The target is a thioesterase domain-containing protein from Alcaligenaceae.

Target sequence: MWWNCRPVAKARLRKSPPDQPWNRCLPSWKHCRLPGPVPGNREAAIPIVIEPKSAESVLNVRVYYEDTDAGGVVFYANYLKFLERARTEWLRALGVEQSALAESEGRLFVVHSLDMSYRKPARLDDYLTIRSRVTRVGRASIHFAQRAERDGELLAQGNIQVCCVDAVHLRPAALPAVVRTKLESLQE

Starting minibinder sequence: MKKEYKEYDNIKLVVEVEKKPGPFEIAFIFYLYDGDEEIGRIRLRILNITEEEVKYVHKKVEELVKNL

Structure prediction before any mutation:
């Protein structure tokens, strides 16, 4: 499973903050294996909000049991899922549906690289705010800065480079013009 | 330290543990290669942890990658 390597971030590292018993809060890799998509959870998605006069998008996420490891702490890989949902919902709000883009333009988005810092744990029933900004739009890339917050407190943050690729060979390909135009208007 | 853990056909995973990115933290860099070409990279920094927690996380990552 770890090595079923489509170009997607395969972060499996896990860390609990010092204020919890470390042996209860550290994820087990057996519990951290990435499952396939979990169909029943998609109904929990919360609509994205684009704040007026800001290039920042907001997605709110409730932490459920499935998002946590033993001890009720969010497993680090699930932060990446929250960030991915935020990016996906932002594109949808801009009128960009990724399945339609693949069909009509032969383009997909994949994560090329990411740099994440995990500062504090999220716990079961936390209501997280995922904030996203576009920091750079390249020819075949979109750079995001994303944060996960709880009541204004920063829990995790990262810089994510998304690559636009052709759907057939998964090689870098130019962003479709319509997508580029929308994203450039939001860049800060 | 850098260690190559798995190779499937031409796909390799290399894992690096960064020395002292700062006090009481650990960082891992996961490199994904197709042949000699780097096709992906993930850097994860875990902050605000004790020295015991650093040792534990390091050991767990090694165990998990070794069992892949």
């Amino acid at each position: 499973m770890w090595w079923n390597c489509r170009p997607v971030a395969k972060a499996r590292l896990r860390k609990s903050p010092p204020d919890q018993p470390w042996n209860r809060c550290l994820p087990s890799w057996k519990h951290c294996r990435l499952p396939g998509p979990v169909p029943g959870n998609r109904e929990a998605a919360i609509p994205i909000v684009i704040e007026p006069k800001s290039a920042e998008s907001v997605l709110n996420v409730r932490v459920y049991y499935e998002d946590t490891d033993a001890g009720g702490v969010v497993f680090y890989a699930n932060y990446l899922k929250f960030l991915e949902r935020a990016r996906t919902e932002w594109l949808r709000a801009l009128g960009v549906e990724q399945s339609a883009l693949a069909e009509s333009e032969g383009r997909l988005f994949v994560v090329h690289s990411l740099d994440m810092s995990y500062r504090k744990p999220a716990r079961l029933d936390d209501y997280l705010t995922i904030r996203s900004r576009v920091t750079r739009v390249g020819r075949a890339s979109i750079h995001f800065a994303q944060r996960a917050e709880r009541d204004g407190e920063l829990l995790a943050q990262g810089n994510i480079q998304v690559c636009c690729v052709d759907a057939v060979h998964l090689r870098p390909a130019a962003l479709p013009a319509v997508v580029r135009t929308k994203l450039e208007s939001l860049q800060e | 330290m850098k260690k190559e853990y798995k190779e499937y056909d031409n796909i390799k995973l290399v894992v690096e543990v960064e020395k002292k990115p700062g006090p009481f933290e650990i960082a891992f860099i996961f490199y994904l290669y197709d042949g000699d070409e780097e096709i992906g990279r993930i850097r994860l920094r875990i902050l605000n942890i004790t020295e015991e927690e650093v040792k534990y996380v390091h050991k767990k990552v090694e165990e998990l990658v070794k069992n892949l």

All structures and changes in binding here are computed predictions, unconfirmed by measurement.

## Design 1

Does binding go down after R45F/E53A? Yes, it is predicted to fall, so the start remains the incumbent. Binder Arg45, on strand 4, hydrogen-bonds to target Ser117 and pairs its backbone with Met116 and Tyr118. A phenylalanine side chain cannot form hydrogen bonds, which may matter. The binder's helical Glu53 has no steady contact, and the variant cannot be placed reliably.

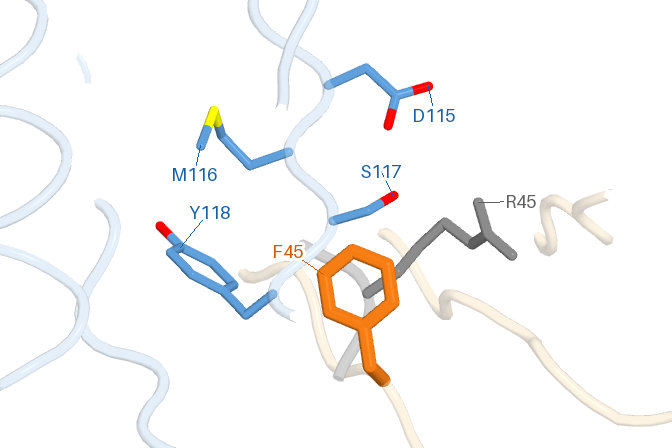
R45F overlaid on the earlier pose near target Asp115 to Tyr118, with the old side chain gray, the new orange and target residues blue. Here and below, any dashes link polar atoms that lie close in one sampled model; the discussion ignores those that don't recur across predictions.

## Design 2

Does F30A leave the target more firmly bound? No, less firmly, by prediction. Binder Phe30, on strand 3, has no lasting target contact here, yet alanine leaves the docking uncertain. The ring may support the binder's own fold.

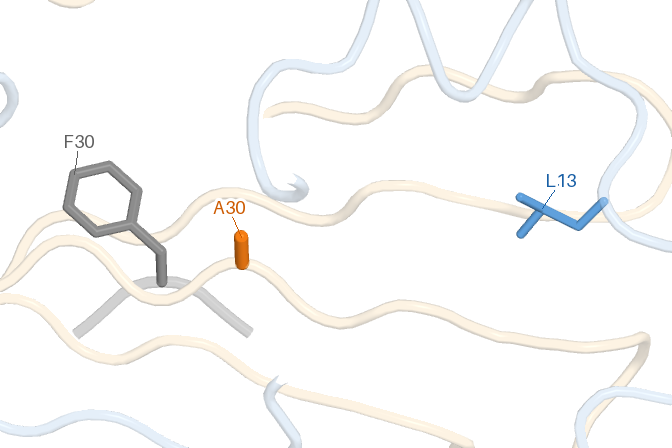
F30A with target Leu13.

## Design 3

Does I11Y/R43K hold the target more tightly? Seemingly yes: predicted binding rises, making this the incumbent. In a different pose, binder Tyr11 on strand 2 rests against target Met1 and Trp2, whereas isoleucine had no steady partner. Binder Lys43 keeps the backbone bonds to target Leu114 and Met116 but loses arginine's salt bridge to Asp115. Aromatic packing may outweigh that loss, though neither swap is tested alone.

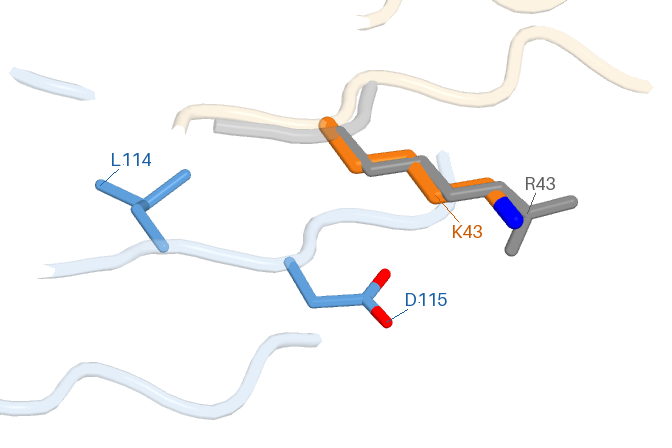
R43K near target Leu114 and Asp115, with the old binder overlaid on the new pose.

## Design 4

Would Y11V/R45Q make the binder better? Probably not; it looks far worse in the prediction, with no dependable pose. Valine lacks the ring that meets target Met1 and Trp2, and glutamine lacks the charge for the incumbent's salt bridge to target Asp115. Either loss could contribute.

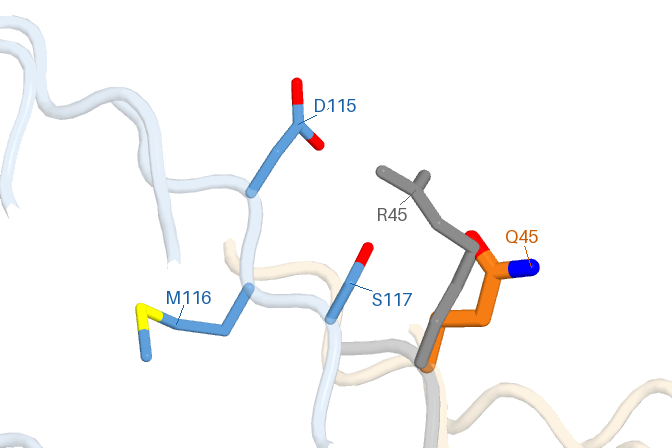
R45Q with target Asp115, Met116 and Ser117.

## Design 5

Should you prioritize Y11I/I39R? No, predicted binding falls. Binder position 11 loses its packing against target Met1 and Trp2, while Arg39 only grazes target His112, where Ile39 made a backbone hydrogen bond. The pose shifts, and binder Tyr8 also leaves target Pro21.

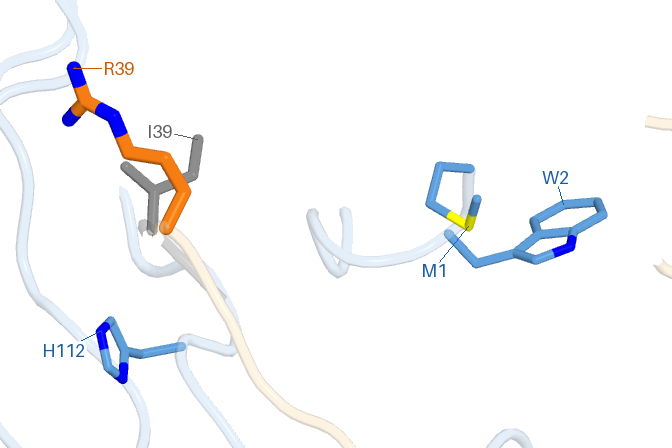
I39R with target Met1, Trp2 and His112.

## Design 6

Does Y11E/I46W sacrifice binding strength? Yes, predicted strength drops. In a different pose, binder Glu11 finds no steady partner, perhaps because a carboxylate poorly suits target Met1 and Trp2. Binder Trp46 meets target Tyr76 and Tyr118 as isoleucine did, so its bulk adds no partners.

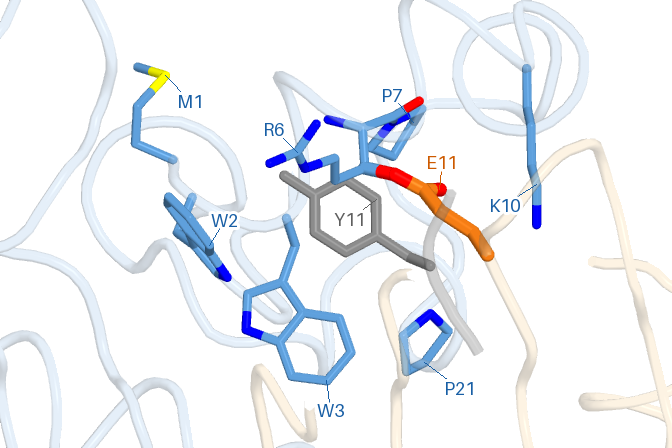
Y11E with target Met1, Trp2, Trp3 and nearby residues.

## Design 7

Does binding go down after I49L? Yes, the model says it does. Either side chain in this binder loop only brushes target Tyr76, so local contacts do not explain the result. Elsewhere, binder Tyr8 parts from target Pro21 as the pose shifts.

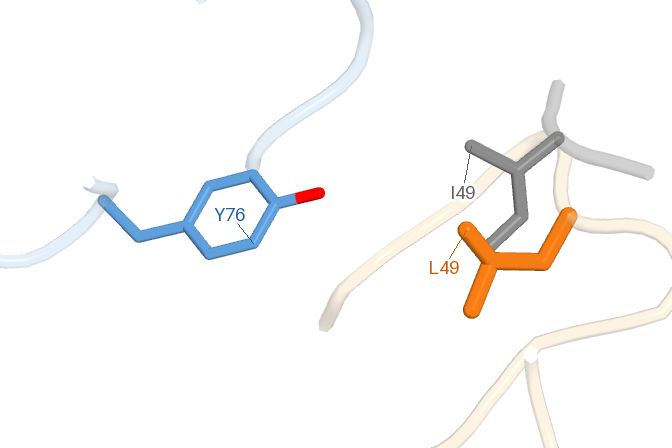
I49L with target Tyr76.

## Design 8

Is the target bound more firmly with Y11A/N48Q? No, the predicted hold is far weaker, and the pose is uncertain. The binder's loop residue Asn48 only skims target Arg119, so removing the ring beside target Met1 and Trp2 seems the likelier cause, though the swaps are not separated.

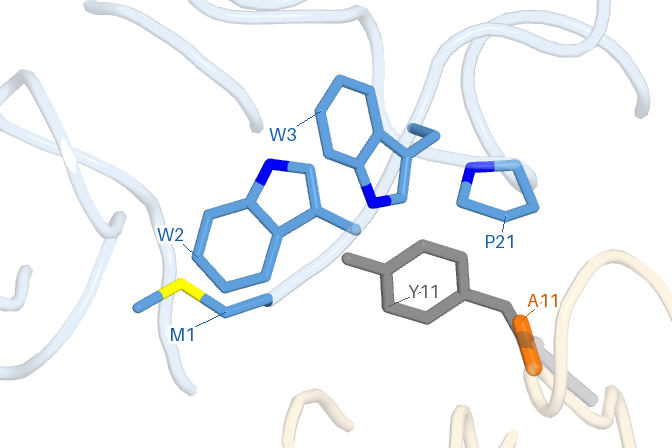
Y11A overlaid on the earlier pose, with target Met1, Trp2, Trp3 and Pro21.

## Design 9

Does F30D/K60Y grip the target more tightly? Seemingly not; its modelled grip loosens greatly, and no reliable placement emerges. In the incumbent, Phe30 lies against target Leu26, while helical Lys60 meets target Phe75 and forms a salt bridge with Asp69. The swaps put a charge in a probably hydrophobic spot and remove a paired charge, and either could hurt.

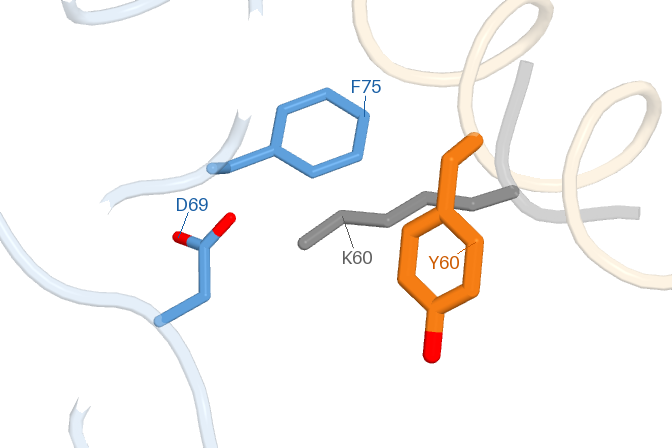
K60Y overlaid on the earlier pose, with target Asp69 and Phe75.

## Design 10

Would G40Q/V57H improve the binder? Probably, yes: it is predicted to bind better and becomes the incumbent. Binder Gly40 on strand 4 hardly reaches target Trp22 and His112, whereas glutamine leans on target Pro7 and hydrogen-bonds to Val111's backbone. On the binder's helix, His57 keeps valine's packing against target Tyr76. Glutamine's reach may explain the gain, but the swaps come together, and the shifted pose gives up packing on target Pro21 and Tyr118.

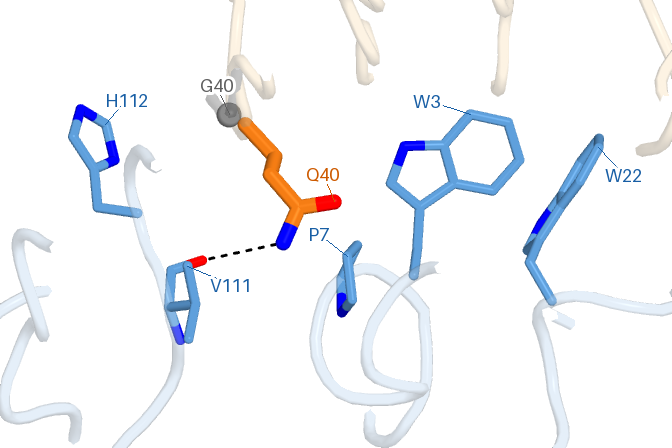
G40Q with target Pro7, Trp22, Val111 and His112.

## Design 11

Does F30H/I46V deserve priority? No, expected binding falls sharply. The more polar binder His30 loses phenylalanine's contact with target Trp2. Binder Val46 keeps target Tyr76 and adds Tyr118, and binder Phe28 gains target Tyr76, so suspicion falls mainly on position 30.

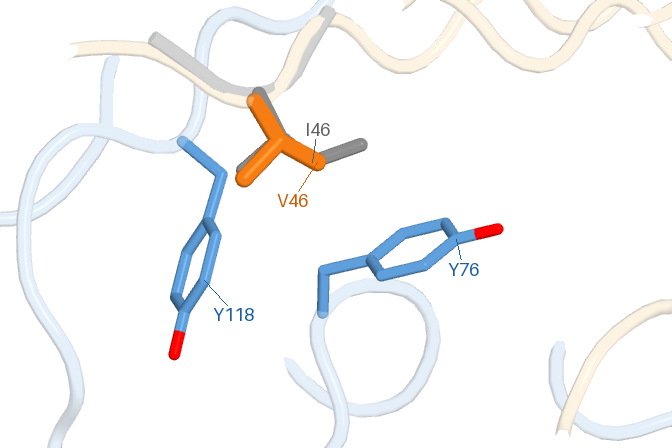
I46V with target Tyr76 and Tyr118.

## Design 12

Does F30L/L47F cost binding strength? Yes, a great deal, by prediction. Binder Leu30 is hydrophobic but still loses target Trp2, suggesting that shape matters. The binder's loop residue Phe47 keeps leucine's contacts with target Tyr118 and Arg119 and adds Ser117. The shifted pose also breaks binder Glu37's salt bridge to target Arg171.

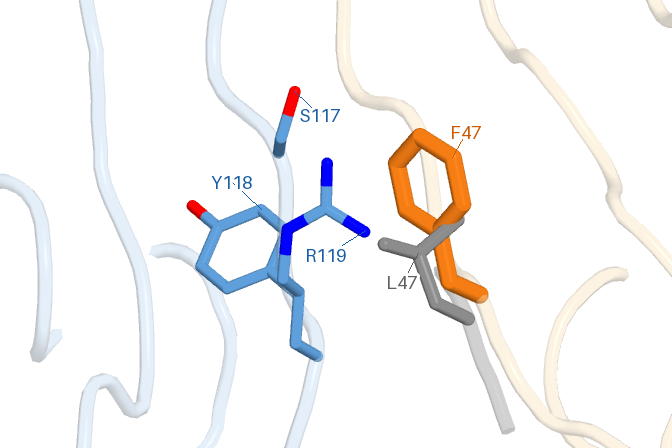
L47F with target Ser117, Tyr118 and Arg119.

## Design 13

Does binding go down after L64W? No, it is predicted to go up, giving a new incumbent. On the binder's helix, Leu64 touches target Trp2 and Phe75, while tryptophan covers Phe75 and Ala77. Its broad ring plausibly fits this nonpolar patch better. As the pose shifts, binder Lys60 gains target Tyr76, although binder Glu37 and Ile39 lose their bonds to target Arg171 and His112.

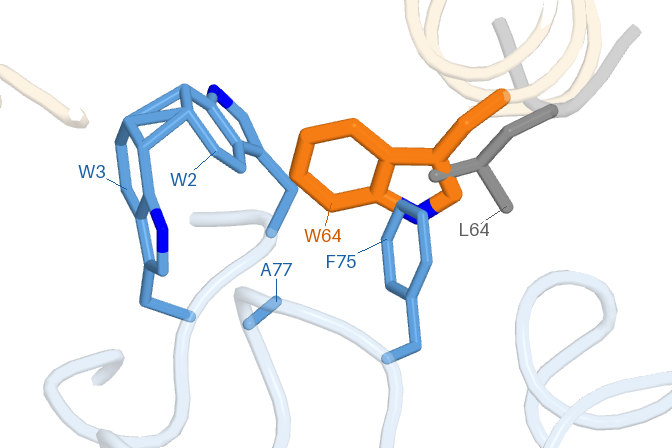
L64W with target Trp2, Trp3, Phe75 and Ala77.

## Design 14

Does Y11L/L13E bind more firmly than the incumbent? No, far less firmly in the model. Binder Tyr11 now lies against target Arg12, whereas leucine merely grazes Ala9. Along the same strand, binder Glu13 loses leucine's packing on target Trp2, probably a poor neighbour for a carboxylate. Binder Ile39 regains its bond to target His112, apparently without compensating.

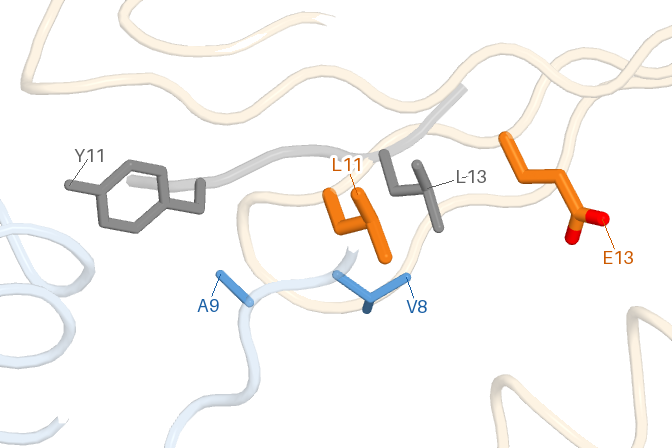
Y11L/L13E near target Val8 and Ala9, with the old binder overlaid on the new pose.

## Design 15

Does F30E/I46L hold on more tightly? Seemingly not; its predicted grip is much looser. Binder Phe30 rests on target Trp3, while glutamate only skims Leu26 and Ser28. Binder position 46 trades target Tyr76 for Tyr118. In the shifted pose, binder His57 and Lys60 lose their bonds to target Tyr76 and Asp69, suggesting that the disruption spreads to the helix.

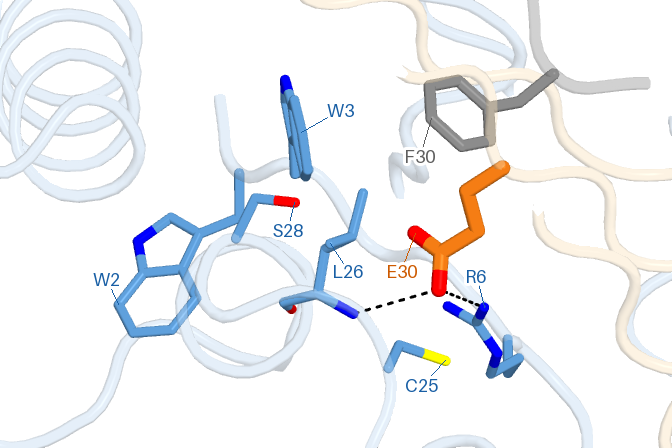
F30E with target Trp2, Trp3, Leu26 and Ser28.

## What the target wants

The best design overall carries I11Y/G40Q/R43K/V57H/L64W and is predicted to bind far better than the start, with a confidently modelled interface.

Final sequence: MKKEYKEYDNYKLVVEVEKKPGPFEIAFIFYLYDGDEEIQRIKLRILNITEEEVKYHHKKVEEWVKNL

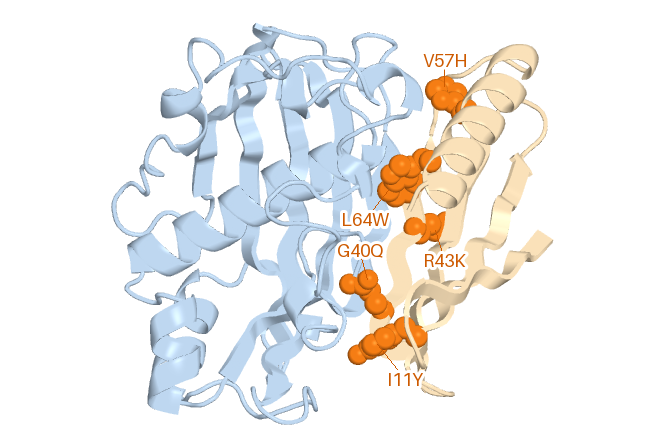
The final complex, with the target pale blue, the binder pale orange and side chains that differ from the start as orange spheres.

The predictions favor a binder strand whose backbone, at positions 41, 43, 45 and adjoining loop position 47, pairs with target His112, Leu114, Met116 and Tyr118. Along it, binder Arg45 supplies a positive charge for target Asp115, Gln40 reaches target Val111, and hydrophobic Ile42, Leu44 and Ile46 provide packing.

On the binder's helix, they favor a large aromatic at 64 against target Phe75 and Ala77, the only gain traced to a single swap. Binder Lys60 pairs with target Asp69, and binder His57 meets target Tyr76. Facing the target's N-terminal stretch, they favor binder Tyr11, Phe30 and a hydrophobic residue at 13.

The predictions disfavor replacing the binder's rings at 11 or 30, putting acids at 11, 13 or 30, removing the charges at 45 or 60, and even the conservative I49L. Most of these warnings rest on paired swaps, so each position's share remains an inference.